The target is WD repeat domain 90 from Perkinsus olseni.

Target sequence: MNRKAILEYQPGVYRVRSTSTPTDTALLEVFLEEAITAVAAFKGRRVLVGSASGVLAWTTIPIETSQPARLARLASVPARNGSKKSYVMEISISPEAVAFCAGLSGGQLWAGYIRKQPAVRCVMQSTWMVKGLTSATSLSRGRVVAAGENTVFLFKMGTPAPVWTHEMGFSPLRVGRVGPDLIGVVGDGAKLRTLSVEESTVKVLESM

Starting minibinder: MPSFSAAEMFQTFRALLRLYARPRGRLNARPGDGAHPLHPSLQRLERLMFVFFRFFVRLVRRARRRRR

Computed backbone of the complex, before any changes:
Amino acid sequence: MNRKAILEYQPGVYRVRSTSTPTDTALLEVFLEEAITAVAAFKGRRVLVGSASGVLAWTTIPIETSQPARLARLASVPARNGSKKSYVMEISISPEAVAFCAGLSGGQLWAGYIRKQPAVRCVMQSTWMVKGLTSATSLSRGRVVAAGENTVFLFKMGTPAPVWTHEMGFSPLRVGRVGPDLIGVVGDGAKLRTLSVEESTVKVLESM
Amino acid sequence: MPSFSAAEMFQTFRALLRLYARPRGRLNARPGDGAHPLHPSLQRLERLMFVFFRFFVRLVRRARRRRR
């Protein structure tokens, strides 16, 4: 039976608890050199983590808590380019946990795949820059919806330019799935919009 | 058991939006600000916001189909 894990966060240490019963606890600690700023579970005890210095990595949280988790790094912001404050703001797992994306405060948008054969692992695929990036969410078929300044973008992994852009008429602050082919956009002033996302096209629907 | 009306649930959703749909802060902002990126409840509350958003998208679409 699949058990969902609850991540208990504090700087530099994570704990994972089972959600199956009140008496079933798994205390797991993940020791990291720096603060974790985003976490997303994608399969069982496997998590993507993002750090304050702009590192994206993944790990399998061990069943026993006596050993620190080993991280597999996927991407990082180069320190020498003066991008000192680009932290991982958000990590999104696509439907059926086949892809992911990560948005960073400096505008970096990273995406990749979750491969399940021969073993579960994460593989980086694409990077983009989005001016004023606020939020991004991973969709099926290697697509990513992202928001920055007053614009929403549709990206497709393997393609360096966005395949669709739209100026929203407000500042989009968060994007996320609200249905099978639907993206919800939350903006300043509690503004809401729904986008209908097809393969490479997007239709902006009336507000709710 | 009594249940919340759709209007009461929508008012709750609007209140969540006003509290939590704002720009994320900088790493060196004051930790008491709810927009601080290390605030442990921020991601949970944003997920709750999208749970409500999904619910009301489904509700509105059903209502529009019935009125046709």
């Amino acid at each position: 039976m699949n058990r969902k894990a609850i991540l208990e966060y504090q700087p530099g240490v994570y704990r994972v608890r089972s959600t199956s019963t009140p008496t079933d606890t798994a205390l797991l600690e993940v020791f990291l050199e720096e603060a974790i700023t985003a976490v997303a579970a994608f399969k069982g005890r496997r998590v993507l983590v993002g750090s304050a210095s702009g590192v994206l990595a993944w790990t399998t949280i061990p069943i026993e808590t006596s050993q620190p988790a080993r991280l597999a790094r996927l991407a990082s912001v180069p320190a020498r380019n003066g991008s000192k404050k680009s932290y991982v703001m958000e990590i999104s797992i696509s439907p059926e946990a086949v892809a992911f994306c990560a948005g960073l405060s400096g505008g970096q948008l990273w995406a990749g795949y979750i491969r399940k054969q021969p073993a579960v692992r994460c593989v980086m695929q694409s990077t983009w820059m989005v001016k004023g990036l606020t939020s991004a969410t991973s969709l099926s078929r290697g697509r990513v919806v992202a928001a920055g300044e007053n614009t929403v973008f549709l990206f497709k992994m393997g393609t360096p330019a966005p395949v669709w852009t739209h100026e929203m008429g407000f500042s989009p602050l968060r994007v996320g799935r609200v249905g099978p082919d639907l993206i919800g956009v939350v903006g300043d002033g509690a503004k809401l919009r729904t986008l209908s996302v097809e393969e490479s096209t997007v239709k902006v629907l009336e507000s709710m | 058991m009594p249940s919340f009306s759709a209007a009461e649930m929508f008012q709750t959703f609007r209140a969540l939006l006003r509290l939590y749909a704002r720009p994320r802060g900088r790493l060196n902002a004051r930790p008491g600000d709810g927009a601080h990126p290390l605030h442990p409840s921020l991601q949970r509350l944003e997920r709750l916001m999208f749970v409500f958003f999904r619910f009301f998208v489904r509700l509105v679409r059903r209502a529009r189909r019935r009125r046709r």

All structures and outcomes here are computed predictions, not laboratory measurements.

## Variant 1

What follows from replacing binder L to T at position 17, R to E at 24 and E to N at 46? In the starting design, the first template, L17 touches target V186, A190 and L192, while R24 and E46 form salt bridges with target E90 and R174, respectively.

The variant ranks far lower, with no reliable pose. Lost packing and charge pairing may both contribute.

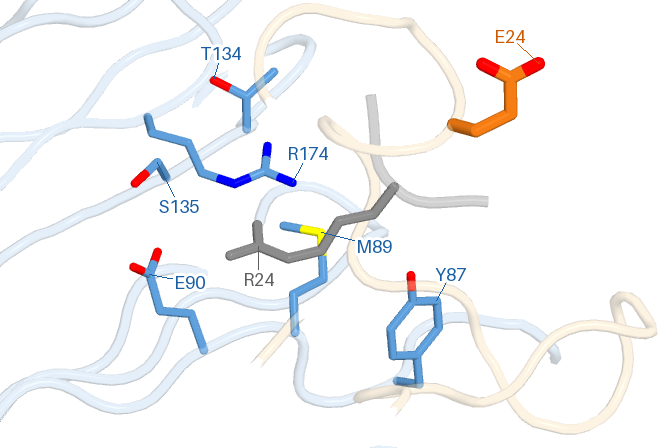
R to E at 24, overlaid on the earlier pose near target E90 and R174, with the old side chain gray, the new orange and the target's residues blue. In every panel, a dashed line is a polar contact in that particular model; the discussion ignores those that don't recur across predictions.

## Variant 2

How does the binder fare with R to N at position 14, F to L at 56 and R to A at 61? R14 hydrogen-bonds to the target's A190 backbone, F56 meets target M208, and R61 meets target L182.

The predicted loss is large, and the binder's placement is uncertain. The shorter side chains may fall short of their partners.

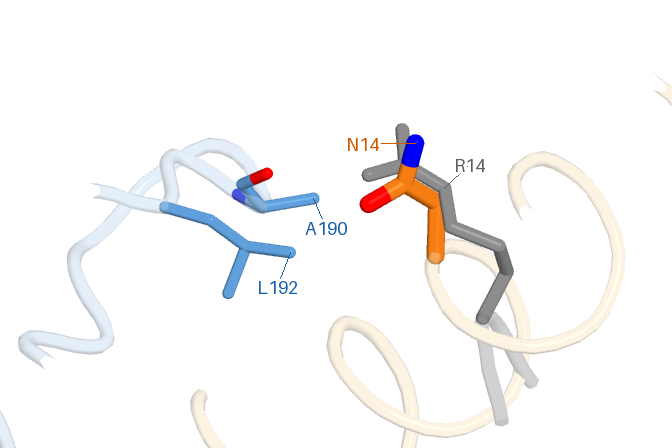
R to N at 14, beside target A190 and L192.

## Variant 3

What about F to V at position 13 with R to I at 61? The original residues rest against target L192 and L182, respectively.

This is a much poorer predicted binder, without a dependable pose. Both replacements are shorter and beta-branched, which could cost reach or helix stability.

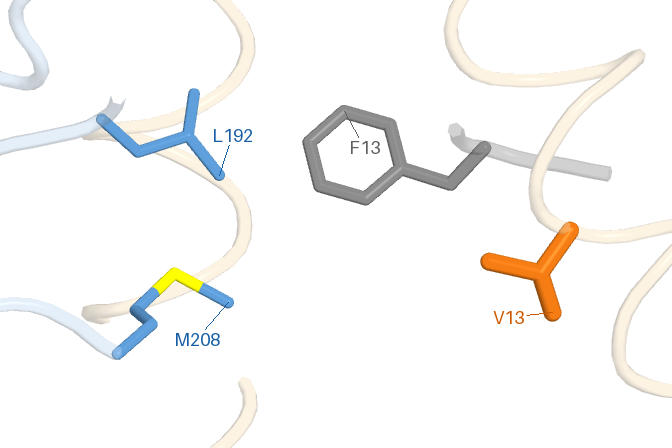
F to V at 13, overlaid on the earlier pose near target L192 and M208.

## Variant 4

What comes of F to I at position 10 and E to M at 46? F10 touches target M208, and E46 pairs with target R174.

The variant is far inferior by the score and cannot be placed confidently. Methionine cannot form the salt bridge, a plausible cause.

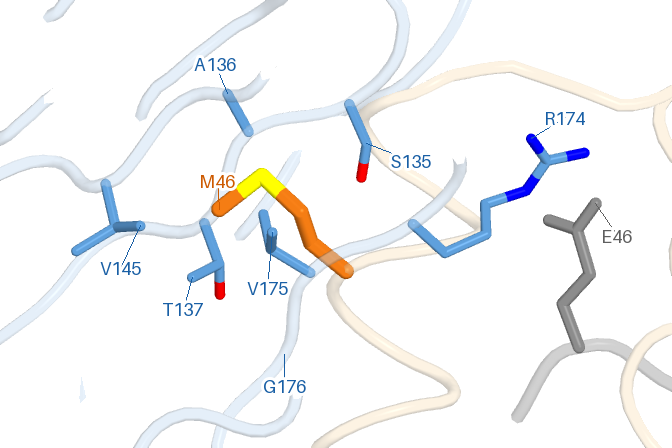
E to M at 46, overlaid on the earlier pose near target R174.

## Variant 5

How do H to E at position 39, F to Y at 56 and R to A at 67 fare? Only F56 has a steady partner, target M208.

The predicted gain is large, and this becomes the template. Y56 keeps that partner as the pose shifts. Binder F13 gains target V186 and R24 gains target L173, while L17, R22 and P23 lose contacts. The new seating may help, but no replacement can be credited alone.

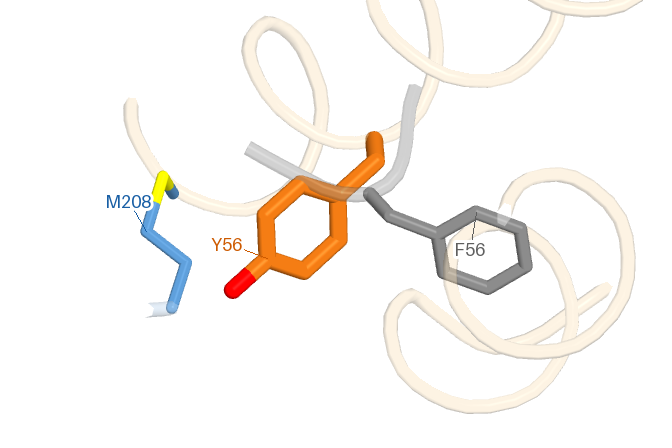
F to Y at 56, beside target M208.

## Variant 6

What happens with F to W at position 13, R to K at 14 and P to V at 31? F13 contacts target V186 and L192, R14 bonds to the target's A190 backbone, and P31 grazes target Y87 and S105.

The variant is predicted to bind much worse, with no trustworthy pose. Tryptophan may crowd the site, and lysine may miss arginine's hydrogen bond.

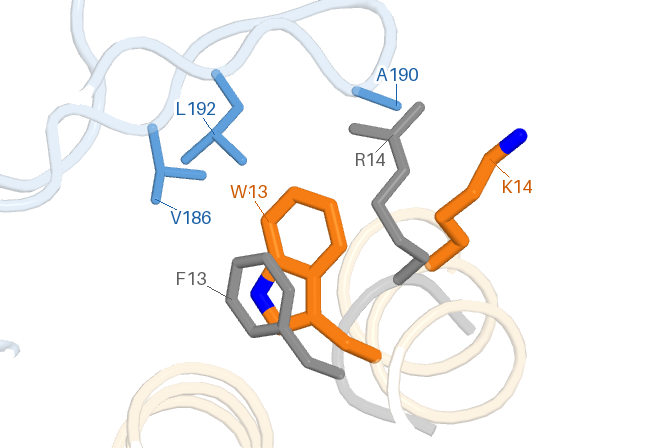
F to W at 13 and R to K at 14, near target V186, A190 and L192.

## Variant 7

What do L to N at position 17 and H to F at 36 bring? L17 lies against target V186 and A190; H36 has no steady partner.

They bring a large predicted loss. In a shifted pose, N17 bonds to the target's G187 backbone and F36 meets target T37, but binder R14 loses its hydrogen bond. A polar amide probably suits this hydrophobic patch less than leucine does.

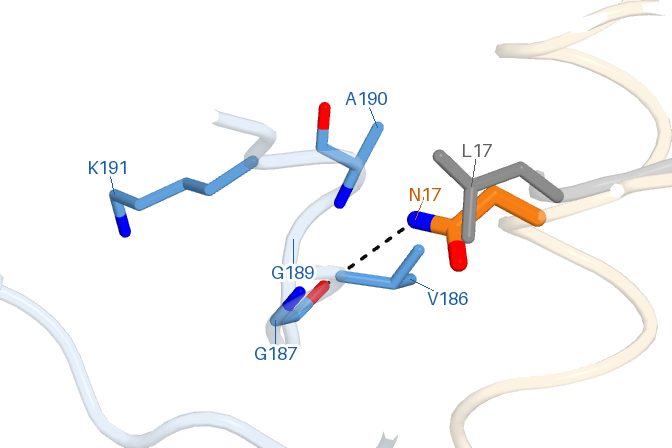
L to N at 17, near target V186, G187 and A190.

## Variant 8

How about A to R at position 21 with E to A at 46? A21 brushes target L173, G187, D188 and A190, while E46 pairs with target R174.

The variant ranks far lower, and its pose is unresolved. Removing the salt bridge and crowding position 21 are both possible causes.

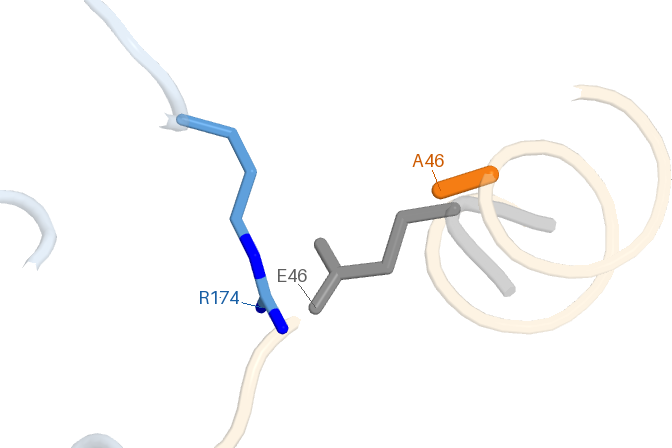
E to A at 46, overlaid on the earlier pose beside target R174.

## Variant 9

Where do F to I at position 10 and P to L at 40 lead? F10 now touches target L192 and M208; P40 has no stable contact.

The rank is about unchanged. I10 loses that packing, and L40 grazes target L7. Binder R14 loses its hydrogen bond, but new packing by L17, Y20 and A21 may compensate.

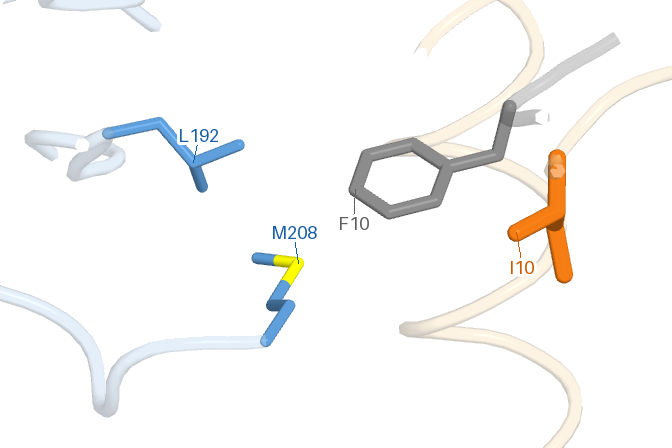
F to I at 10, near target L192 and M208.

## Variant 10

What results from A to G at position 15, A to R at 29 and H to F at 36? None of the original residues steadily touches the target.

The result is a poorer predicted binder, although in the shifted pose R29 forms a salt bridge with target D188 and F36 meets target Y87. These contacts do not explain the loss; glycine may loosen the first helix.

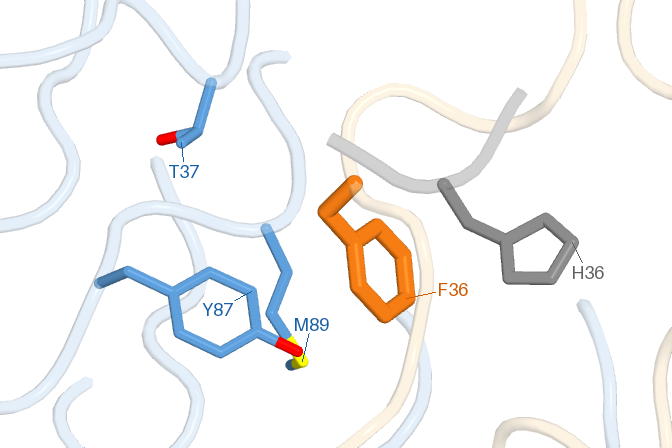
H to F at 36, near target T37 and Y87, with the old binder overlaid on the new pose.

## Variant 11

How does the template take Q to N at position 43 and R to A at 54? Q43 lightly touches target T37 and M89, and R54 rests on target V178.

The variant is far inferior by the score. A54 still meets V178, N43 grazes target R174, and binder A35 and E39 gain contacts. These changes leave the loss unexplained.

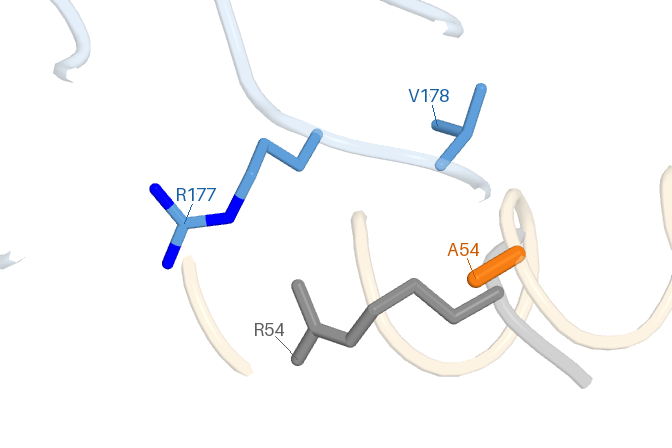
R to A at 54, beside target R177 and V178.

## Variant 12

What of F to M at position 13 with R to S at 54? F13 contacts target V186 and L192, and R54 contacts target V178.

The variant ranks about level with the template. M13 keeps L192 and S54 keeps V178, suggesting that neither the ring at 13 nor the charge at 54 is essential.

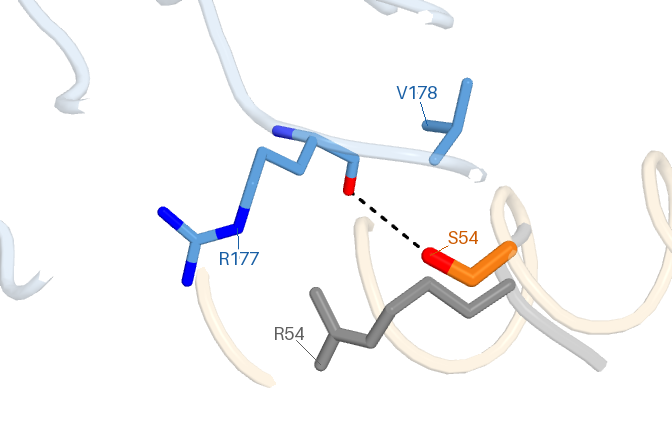
R to S at 54, beside target R177 and V178.

## Variant 13

What follows A to R at position 21, H to F at 36 and V to K at 60? A21 skims target L173, G187, D188 and A190; the others lack steady partners.

Predicted binding is much worse, and no reliable pose emerges. As in variant 8, arginine may be too bulky at 21, though it is never tested alone.

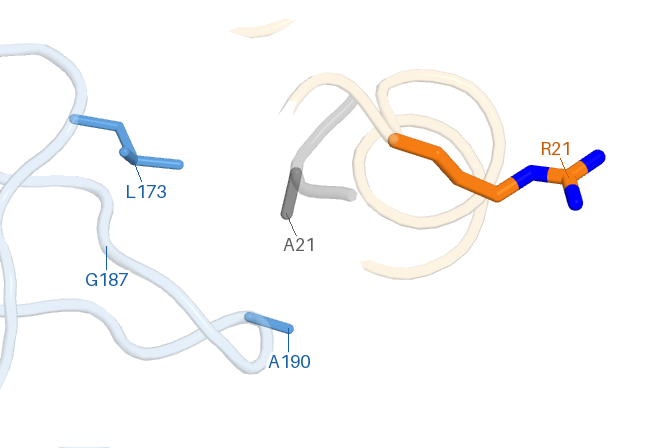
A to R at 21, near target L173, G187 and A190.

## Variant 14

How does a variant with G to N at position 34 and R to N at 44 compare? G34 brushes target T37 and Y87, while R44 has no lasting contact.

It ranks far lower. The pose shifts, N34 grazes target K84, and binder R24 gains hydrogen bonds to the target's backbone. The cost may be internal, since glycine allows tight turns and asparagine is poor in helices.

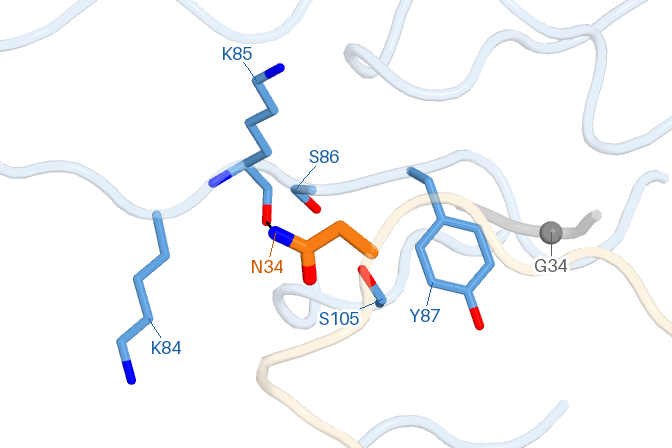
G to N at 34, near target K84 and Y87, with the old binder overlaid on the new pose.

## Variant 15

What is the effect of Y to L at position 20 and R to Y at 54? Y20 lightly contacts target L173, R174 and V186, and R54 touches target V178.

A large predicted loss follows, with the pose uncertain. Leucine may fill its site less well, or a rigid ring may fit poorly at 54.

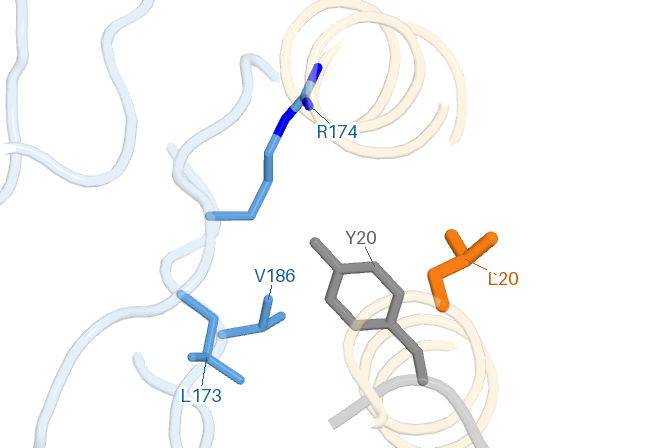
Y to L at 20, overlaid on the earlier pose near target L173, R174 and V186.

## Variant 16

What comes of F to I at position 13 and S to T at 41? F13 lies against target V186 and L192; S41 has no steady partner.

The variant is superior by the score and becomes the template. I13 keeps L192, while binder R14, R18 and P31 gain packing against target L192, A190 and S105, respectively. Isoleucine may let its neighbours settle closer, though T41 could also contribute.

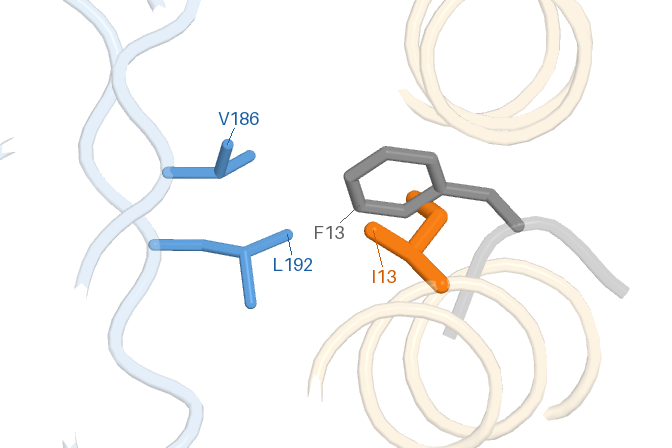
F to I at 13, beside target V186 and L192.

## Variant 17

How do L to N at position 17 and Q to N at 43 fare together? L17 touches target V186, G187 and A190; Q43 now has no steady contact.

The variant is predicted to bind worse. N17 keeps V186 and hydrogen-bonds to the target backbone at G187 and K191, but these bonds may not repay the cost of taking an amide out of water.

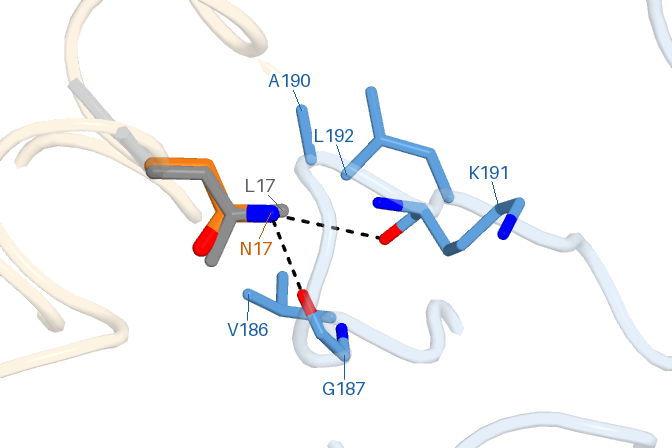
L to N at 17, near target V186, G187 and K191.

## What does this target want from a binder?

Variant 16 is the best design, ranking far higher than the start. It carries F to I at 13, H to E at 39, S to T at 41, F to Y at 56 and R to A at 67.

Final sequence: MPSFSAAEMFQTIRALLRLYARPRGRLNARPGDGAHPLEPTLQRLERLMFVFFRFYVRLVRRARRRAR

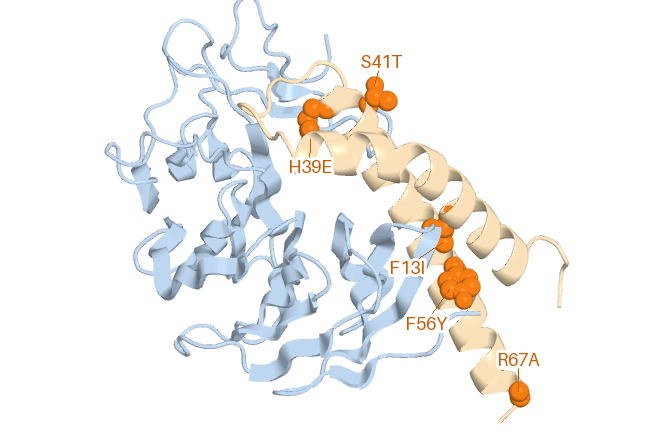
The final complex, with the target pale blue, the binder pale orange and side chains that differ from the start as orange spheres.

The predictions favor hydrophobic side chains on both helices, covering the target's strands around V178, V186 and L192 and the loop residue M208. Binder F50 and F53 pack broadly there, supported by F10, I13, L17, Y56 and V57. The favored polar contacts are an acid at 46 facing target R174 and an arginine at 14 reaching the target's A190 backbone. Position 13 accommodates isoleucine, methionine or phenylalanine, whereas variants with valine or tryptophan there rank far lower.

Because replacements always come in groups, the cautions are inferences. The predictions favor keeping position 21 small, along with Y20, G34 and Q43. They disfavor removing the acid at 46 or making position 17 polar, even when that adds hydrogen bonds.